# Reshaping a minibinder against an ImmA/IrrE family metallo-endopeptidase

The binder covered an exposed strand of its target, an ImmA/IrrE family metallo-endopeptidase, along with the adjoining loops and one face of a helix. This surface offered backbone hydrogen bonds, hydrophobic patches and several positive charges.

Target sequence: MDDLATELLNYAFDMGISVVLTNKLQSDTPPLADIDKNRIVINLNWYRPRQIPLQICHEIAHIKHHDQNVHVLAFSSIFSNPKDELSANTAAIKMLIPRFFDDVEPEDINAQDFMDYFDIPSHLYKIVVEEIHKYVEKHY

Starting minibinder, 65 residues: MISKEEAEKKGLDELLKEAVKKGDVNFLYLDPSIMTKEERAEQFEAFVSGKSTSKYKANLKLVLQ

Modelled complex:
């Protein structure tokens, strides 16, 4: 978490995205993207800490996509457009795959290892498999 | 702990202003428009260590005022 999460926050910062980190939110308060302020908020008190790298990438994707329905801290997960959320999850997985598999031989690339490491929700399994296949085709 | 409802009602900018006033080390705001990469790294390291620097407070005041 610390090294990879730090790398992802530095990436966001280098793209001109403002970052708020806090441990003052309740453990079940999701992260947020604020398009108008070009800013993401990451809850370091999140109850599934291995998901934080995915959350960072997910919120960065909302900023990059200019998703208009995620402008307030409390509303992003409940009132977000389902297509925008699917797109952000796909982009987030795309961002994590090369950082996780960088020095891994193609024979050893494994979707379940990726999902276990990042505590990826099981409903995203199909997306993870699809994006890993694309990654392998392009890089090997 | 700030609840989801309280954060929604009060808003992030007000929470940040209160944090600056109290010297609260539980919020870190990294703004590339007012910080260099070296300053970001210093502030992040201080935050994960539970420390605060005087430069962080000055930067946050600029952003919020």
């Amino acid at each position: 978490m610390d090294d990879l999460a730090t790398e992802l926050l530095n990436y966001a910062f280098d793209m001109g995205i403002s970052v708020v980190l806090t441990n003052k939110l309740q453990s079940d308060t999701p992260p947020l993207a604020d398009i108008d302020k070009n800013r993401i908020v990451i809850n370091l008190n999140w109850y599934r800490p291995r998901q934080i790298p995915l959350q960072i990438c997910h919120e960065i994707a909302h900023i990059k996509h200019h998703d208009q329905n995620v402008h307030v801290l409390a509303f992003s997960s409940i009132f977000s457009n389902p297509k925008d959320e699917l797109s952000a999850n796909t982009a987030a997985i795309k961002m994590l795959i090369p950082r996780f598999f960088d020095d891994v031989e193609p024979e050893d690339i494994n979707a379940q290892d990726f999902m276990d490491y990042f505590d990826i929700p099981s409903h995203l399994y199909k997306i993870v498999v699809e994006e890993i296949h694309k990654y392998v085709e392009k890089h090997y | 702990m700030i609840s989801k409802e309280e954060a929604e009602k009060k808003g992030l900018d007000e929470l940040l202003k209160e944090a600056v006033k109290k010297g609260d080390v539980n919020f870190l705001y990294l703004d590339p428009s007012i910080m260099t990469k070296e300053e970001r790294a210093e502030q992040f390291e201080a935050f994960v260590s539970g420390k605060s620097t005087s430069k962080y407070k000055a930067n946050l005041k600029l952003v919020l005022q």

The structures, and each change's effect on binding, were computed rather than measured. Every variant changed the binder and was compared with the baseline, the best design up to that point.

## The target's helix face

F44→E, in the binder's third helix, underperformed in silico. The phenylalanine had rested against target T6 and L21, and the variant could not be placed reliably on the target. A carboxylate probably suited this largely nonpolar patch poorly.

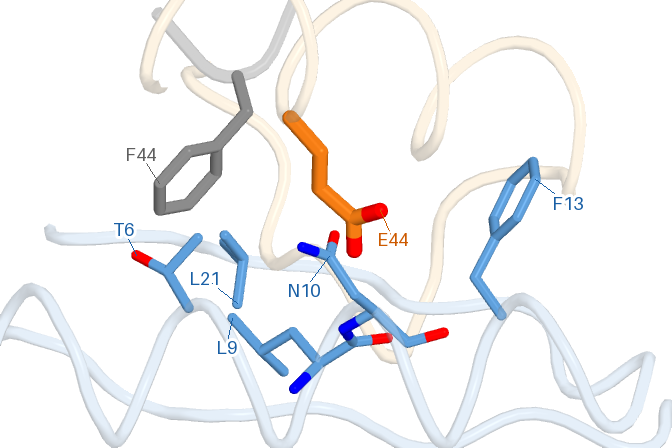
F44→E overlaid on the earlier pose, with the old side chain gray, the new one orange and target T6, L9 and L21 among the residues in blue. Dashes in these pictures mark polar contacts in a single prediction; only those that persist from model to model count as bonds in the text.

With P32→N, the modelled interaction got weaker. The proline, in the loop after the binder's strand, had nestled against target F13, G16, I17 and S18. No dependable pose emerged with asparagine, perhaps because proline had supplied both a compact nonpolar ring and a stiff backbone.

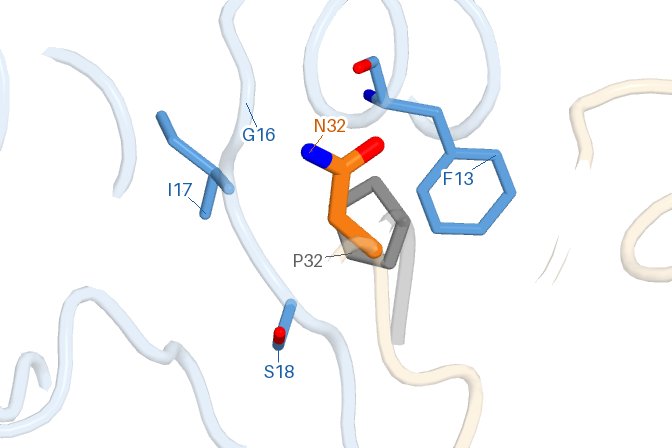
P32→N beside target F13, G16, I17 and S18.

## The target's strand and adjoining loops

A7→F, in the binder's first helix, outperformed the baseline by a wide margin in silico and was kept. Alanine had only grazed target L25 and L73, whereas phenylalanine lay against target L25 and L32. Filling this leucine-lined space apparently outweighed the contacts lost elsewhere, with target T6, N10 and Q26.

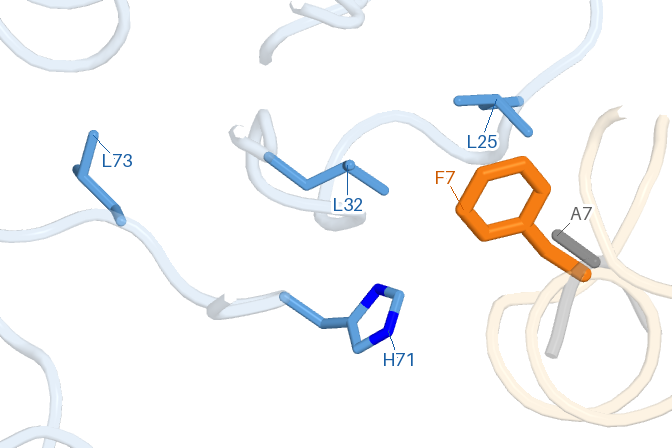
A7→F among target L25, L32, H71 and L73.

On the binder's strand, F27→L made the modelled interaction much weaker. Leucine retained the ring's contacts with target T22 and K24 and added V20, while binder I2 lost its packing against target L25. These contacts did not readily explain so large a drop, though a flat ring may have fitted better than a branched chain.

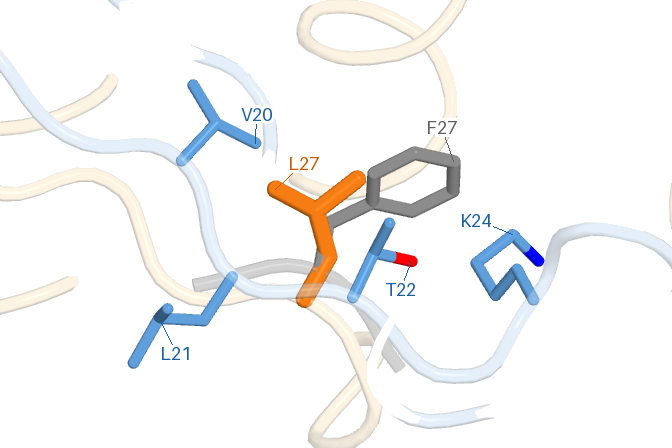
F27→L near target V20, T22 and K24.

The combination K4→N/F27→Y/Y29→V/F44→S left the modelled interaction about level and was not adopted. Binder N4 gained a hydrogen bond to target T29, and binder Y27 preserved the packing against target T22 and K24. However, valine at binder position 29 held only target V20, giving up S18 and R39, and binder S44 scarcely reached target L21. Gains and losses may have cancelled.

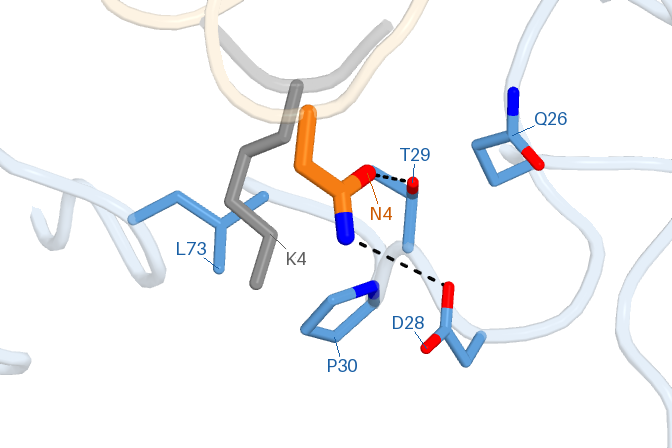
K4→N near target Q26, T29 and P30.

## The binder's strand and flanking helices

A41→D strengthened the modelled interaction and joined the baseline. Alanine at this third-helix position had made no lasting target contact, but aspartate formed a hydrogen bond with target N10. A short acceptor plausibly suited that amide, and new packing of binder E8 against target L73 and binder F44 against target T6 may have helped.

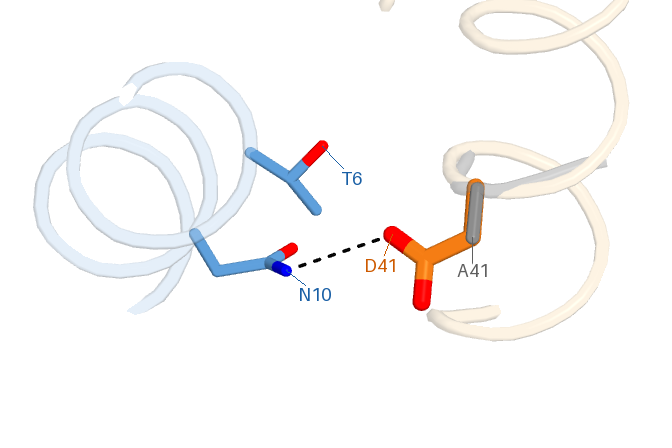
A41→D beside target T6 and N10.

The variant I2→V/S3→M/Y29→L/L30→Y underperformed badly in silico. Binder V2 kept the isoleucine's contacts, binder M3 leaned on target Q26, and binder Y30 added packing against target V19 and L21. Leucine at binder position 29, however, lost the tyrosine's hydrogen bond to target R39 and its close fit against S18, V20 and R39. That loss was a plausible cause, although no change was tested alone.

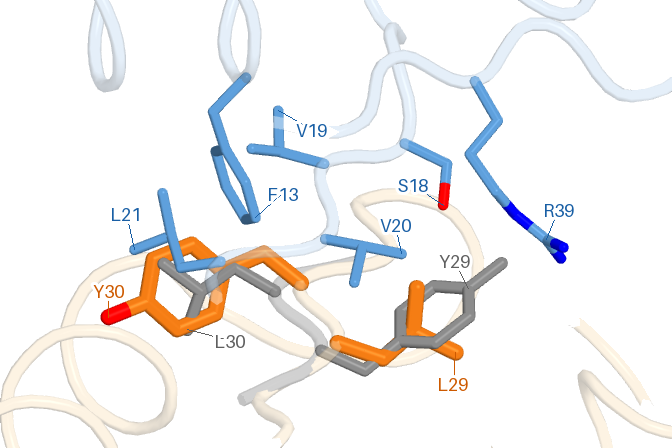
L30→Y and Y29→L near target F13, S18, V20 and R39.

For F7→A/G11→Y/K17→E/Y29→I, the modelled interaction was far weaker. Alanine surrendered the ring's contacts with target L25, L32 and L73, and binder I29 retained only target V20. Binder Y11 just brushed target L25, and binder position 17 stayed out of contact. The pose shifted, possibly because aromatic anchors had been removed on both the helix and the strand.

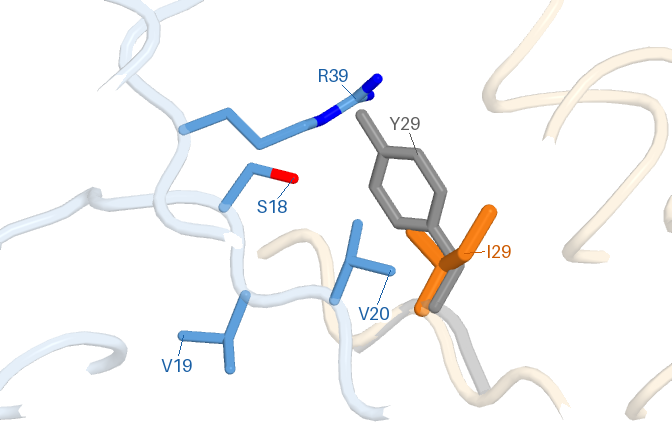
Y29→I beside target S18, V19, V20 and R39.

F44→E, now tried on the updated baseline, underperformed heavily in silico. Phenylalanine had covered target T6, L9 and L21, whereas glutamate touched target M1 and L21. Since serine here had been tolerated within a combination, the cost may have come from placing a charge beside leucines as well as from losing the ring.

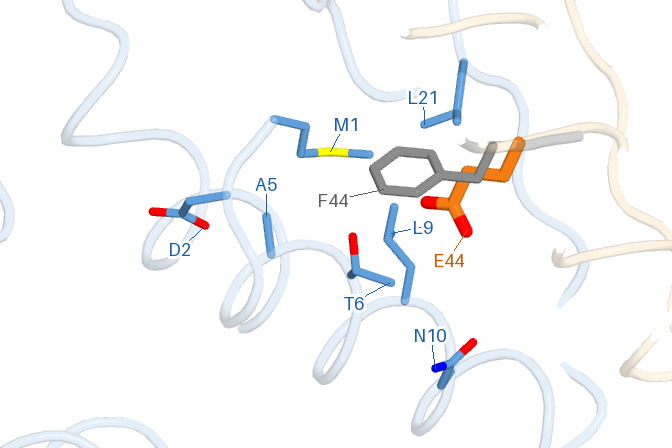
F44→E near target M1, T6, L9 and L21.

The modelled interaction became much weaker with E8→K/F27→G/L30→I/P32→R. Before, binder E8 had touched target V72 and L73, while the other replaced residues had lined the target's strand and nearby F13. Afterwards there was no trustworthy pose. Losing the ring and the proline fitted earlier setbacks, but the effects could not be separated.

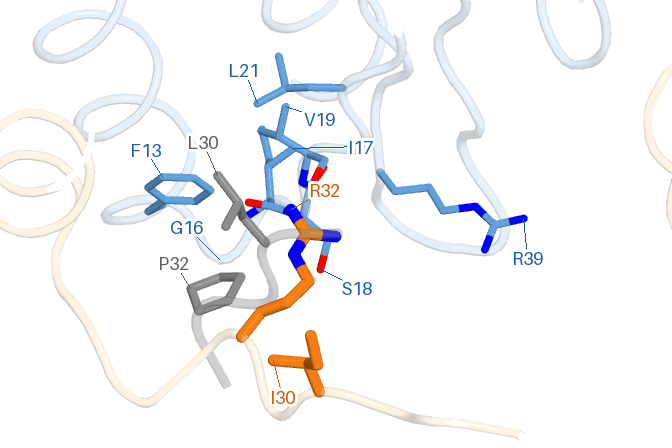
P32→R and L30→I overlaid on the earlier pose, near target F13, G16, S18 and V19.

## The binder's loops and first helix

M35→Q made little difference in silico, and the baseline stood. Neither side chain at this loop position held a steady contact with the target, which probably explained the tolerance.

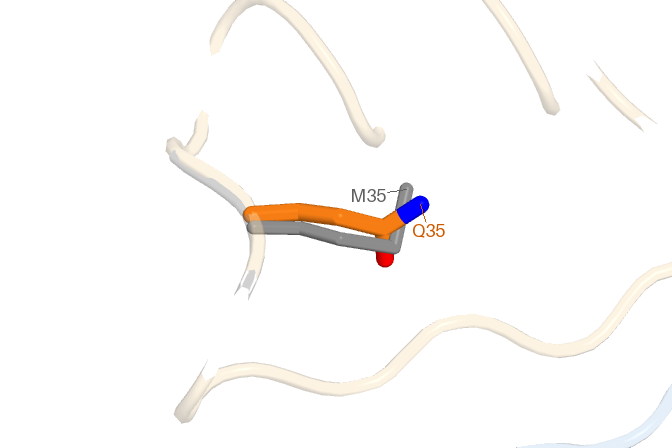
M35→Q, with no target residue near enough to show.

In the first helix, F7→E sharply weakened the modelled interaction. Glutamate still touched target L25 and formed hydrogen bonds to target T29 and the Q26 backbone, but it abandoned target L32 and L73. Binder I2 also lost its packing against target L25. The new polar bonds seemed a poor trade for an aromatic ring among leucines.

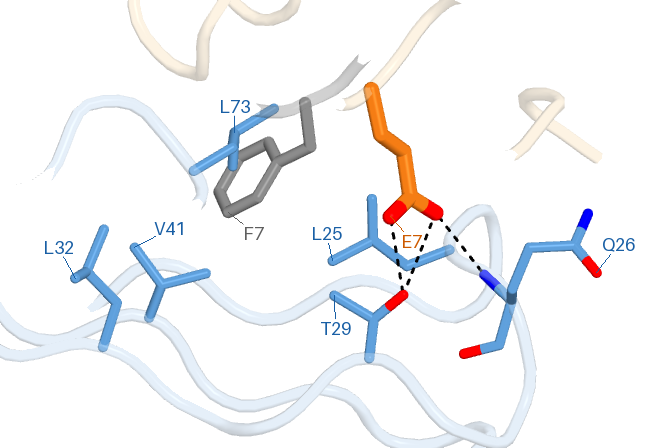
F7→E among target L25, Q26, T29, L32 and L73.

N26→I, just before the binder's strand, greatly underperformed in silico. The asparagine had used its backbone to hydrogen-bond with target T22 and N23 while resting on target K24. With isoleucine, the binder's placement became uncertain. A side chain branched so close to the backbone may have disfavored the loop shape those bonds required.

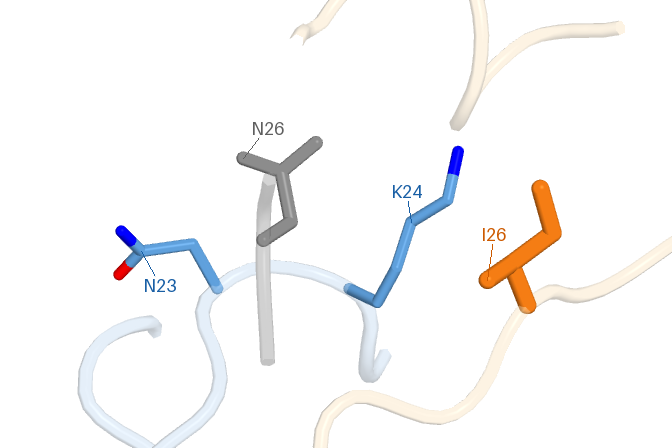
N26→I overlaid on the earlier pose, beside target N23 and K24.

V25→E/N26→S/I34→T/M35→Q outperformed the baseline in silico, and all four changes were carried forward. Serine preserved the asparagine's contacts with target T22, N23 and K24, and the other positions had no persistent target contact before or after. The contacts therefore did not explain the gain. More polar loop surfaces may have helped, although M35→Q alone had been neutral.

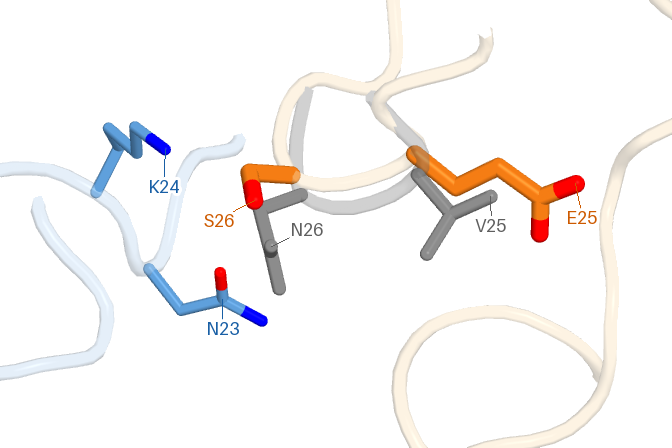
N26→S and V25→E near target N23 and K24.

## The binder's second helix and strand

After E14→F, in the second helix, the modelled interaction was essentially unchanged, so the glutamate stayed. Neither residue engaged the target steadily, suggesting that an added ring offered little without a surface to meet.

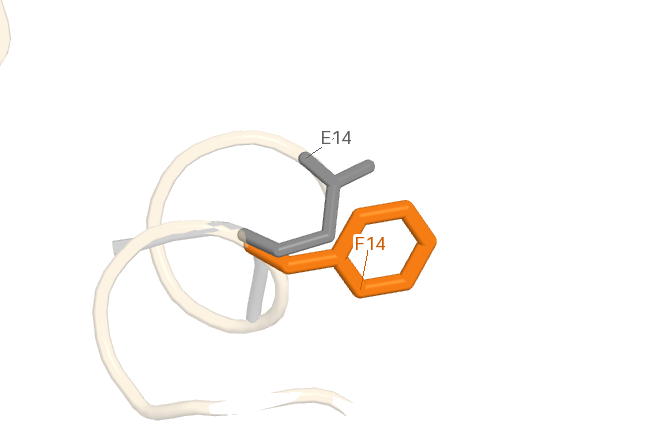
E14→F, with no target residue close enough to draw.

F27→N left the modelled interaction far weaker. The ring had lain across target T22 and K24, and asparagine yielded no reliable pose. Leucine had also fared poorly here, while tyrosine had been tolerated in a combination, so the site appeared to prefer an aromatic face against the threonine and the lysine's carbon chain.

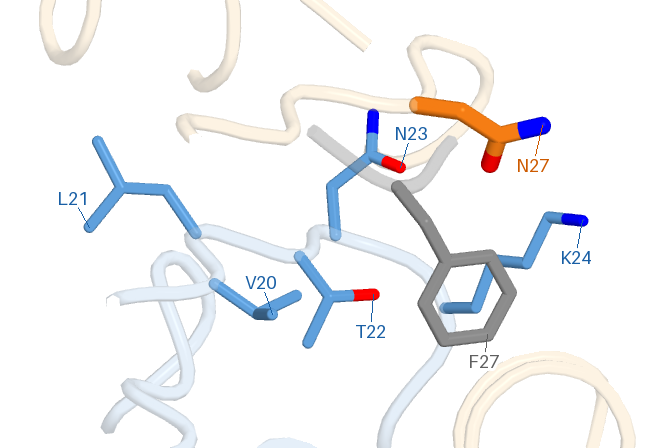
F27→N beside target V20, T22 and K24.

## The whole interface

The best design carried A7→F/V25→E/N26→S/I34→T/M35→Q/A41→D. It far outperformed the starting design in silico, and its interface was predicted with confidence.

Final sequence: MISKEEFEKKGLDELLKEAVKKGDESFLYLDPSTQTKEERDEQFEAFVSGKSTSKYKANLKLVLQ

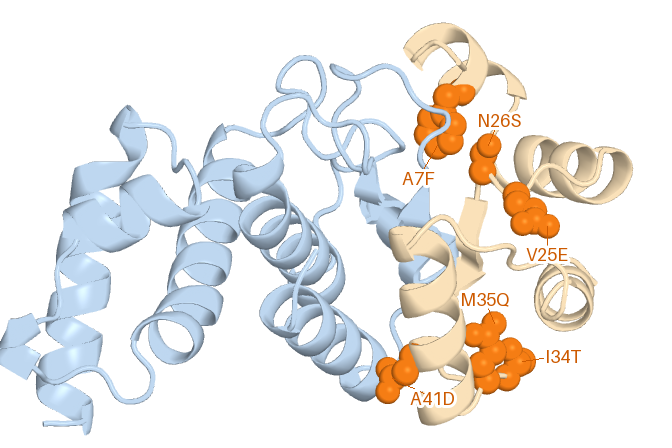
The final complex, with the target pale blue, the binder pale orange and side chains that differ from the start as orange spheres.

The predictions favored a binder that paired its backbone with the target's: binder L30, L28 and S26 with target V19, L21 and N23, and binder I2 with target K24 and Q26. Around this frame they favored aromatic side chains, with binder F7 against target L25 and L32, binder F27 across target T22 and K24, and binder F44 on target L9 and L21. Binder Y29, reaching target V20 and R39, also looked useful, though it was changed only in combinations.

At the margins, the favored binder had proline at position 32 and serine or asparagine at 26. Its acidic D13 met target K37 and R39, and its D24 met target K24, although neither was varied. Aspartate at binder position 41 was favored too, even though its bond to target N10 was not among the final design's steady contacts.

The predictions argued against glutamate at binder positions 7 and 44, a nonaromatic residue at 27, isoleucine at 26 and loss of the proline at 32. They favored nonpolar rings on the target's leucine patches, with polar side chains at the rim and on the binder's exposed loops.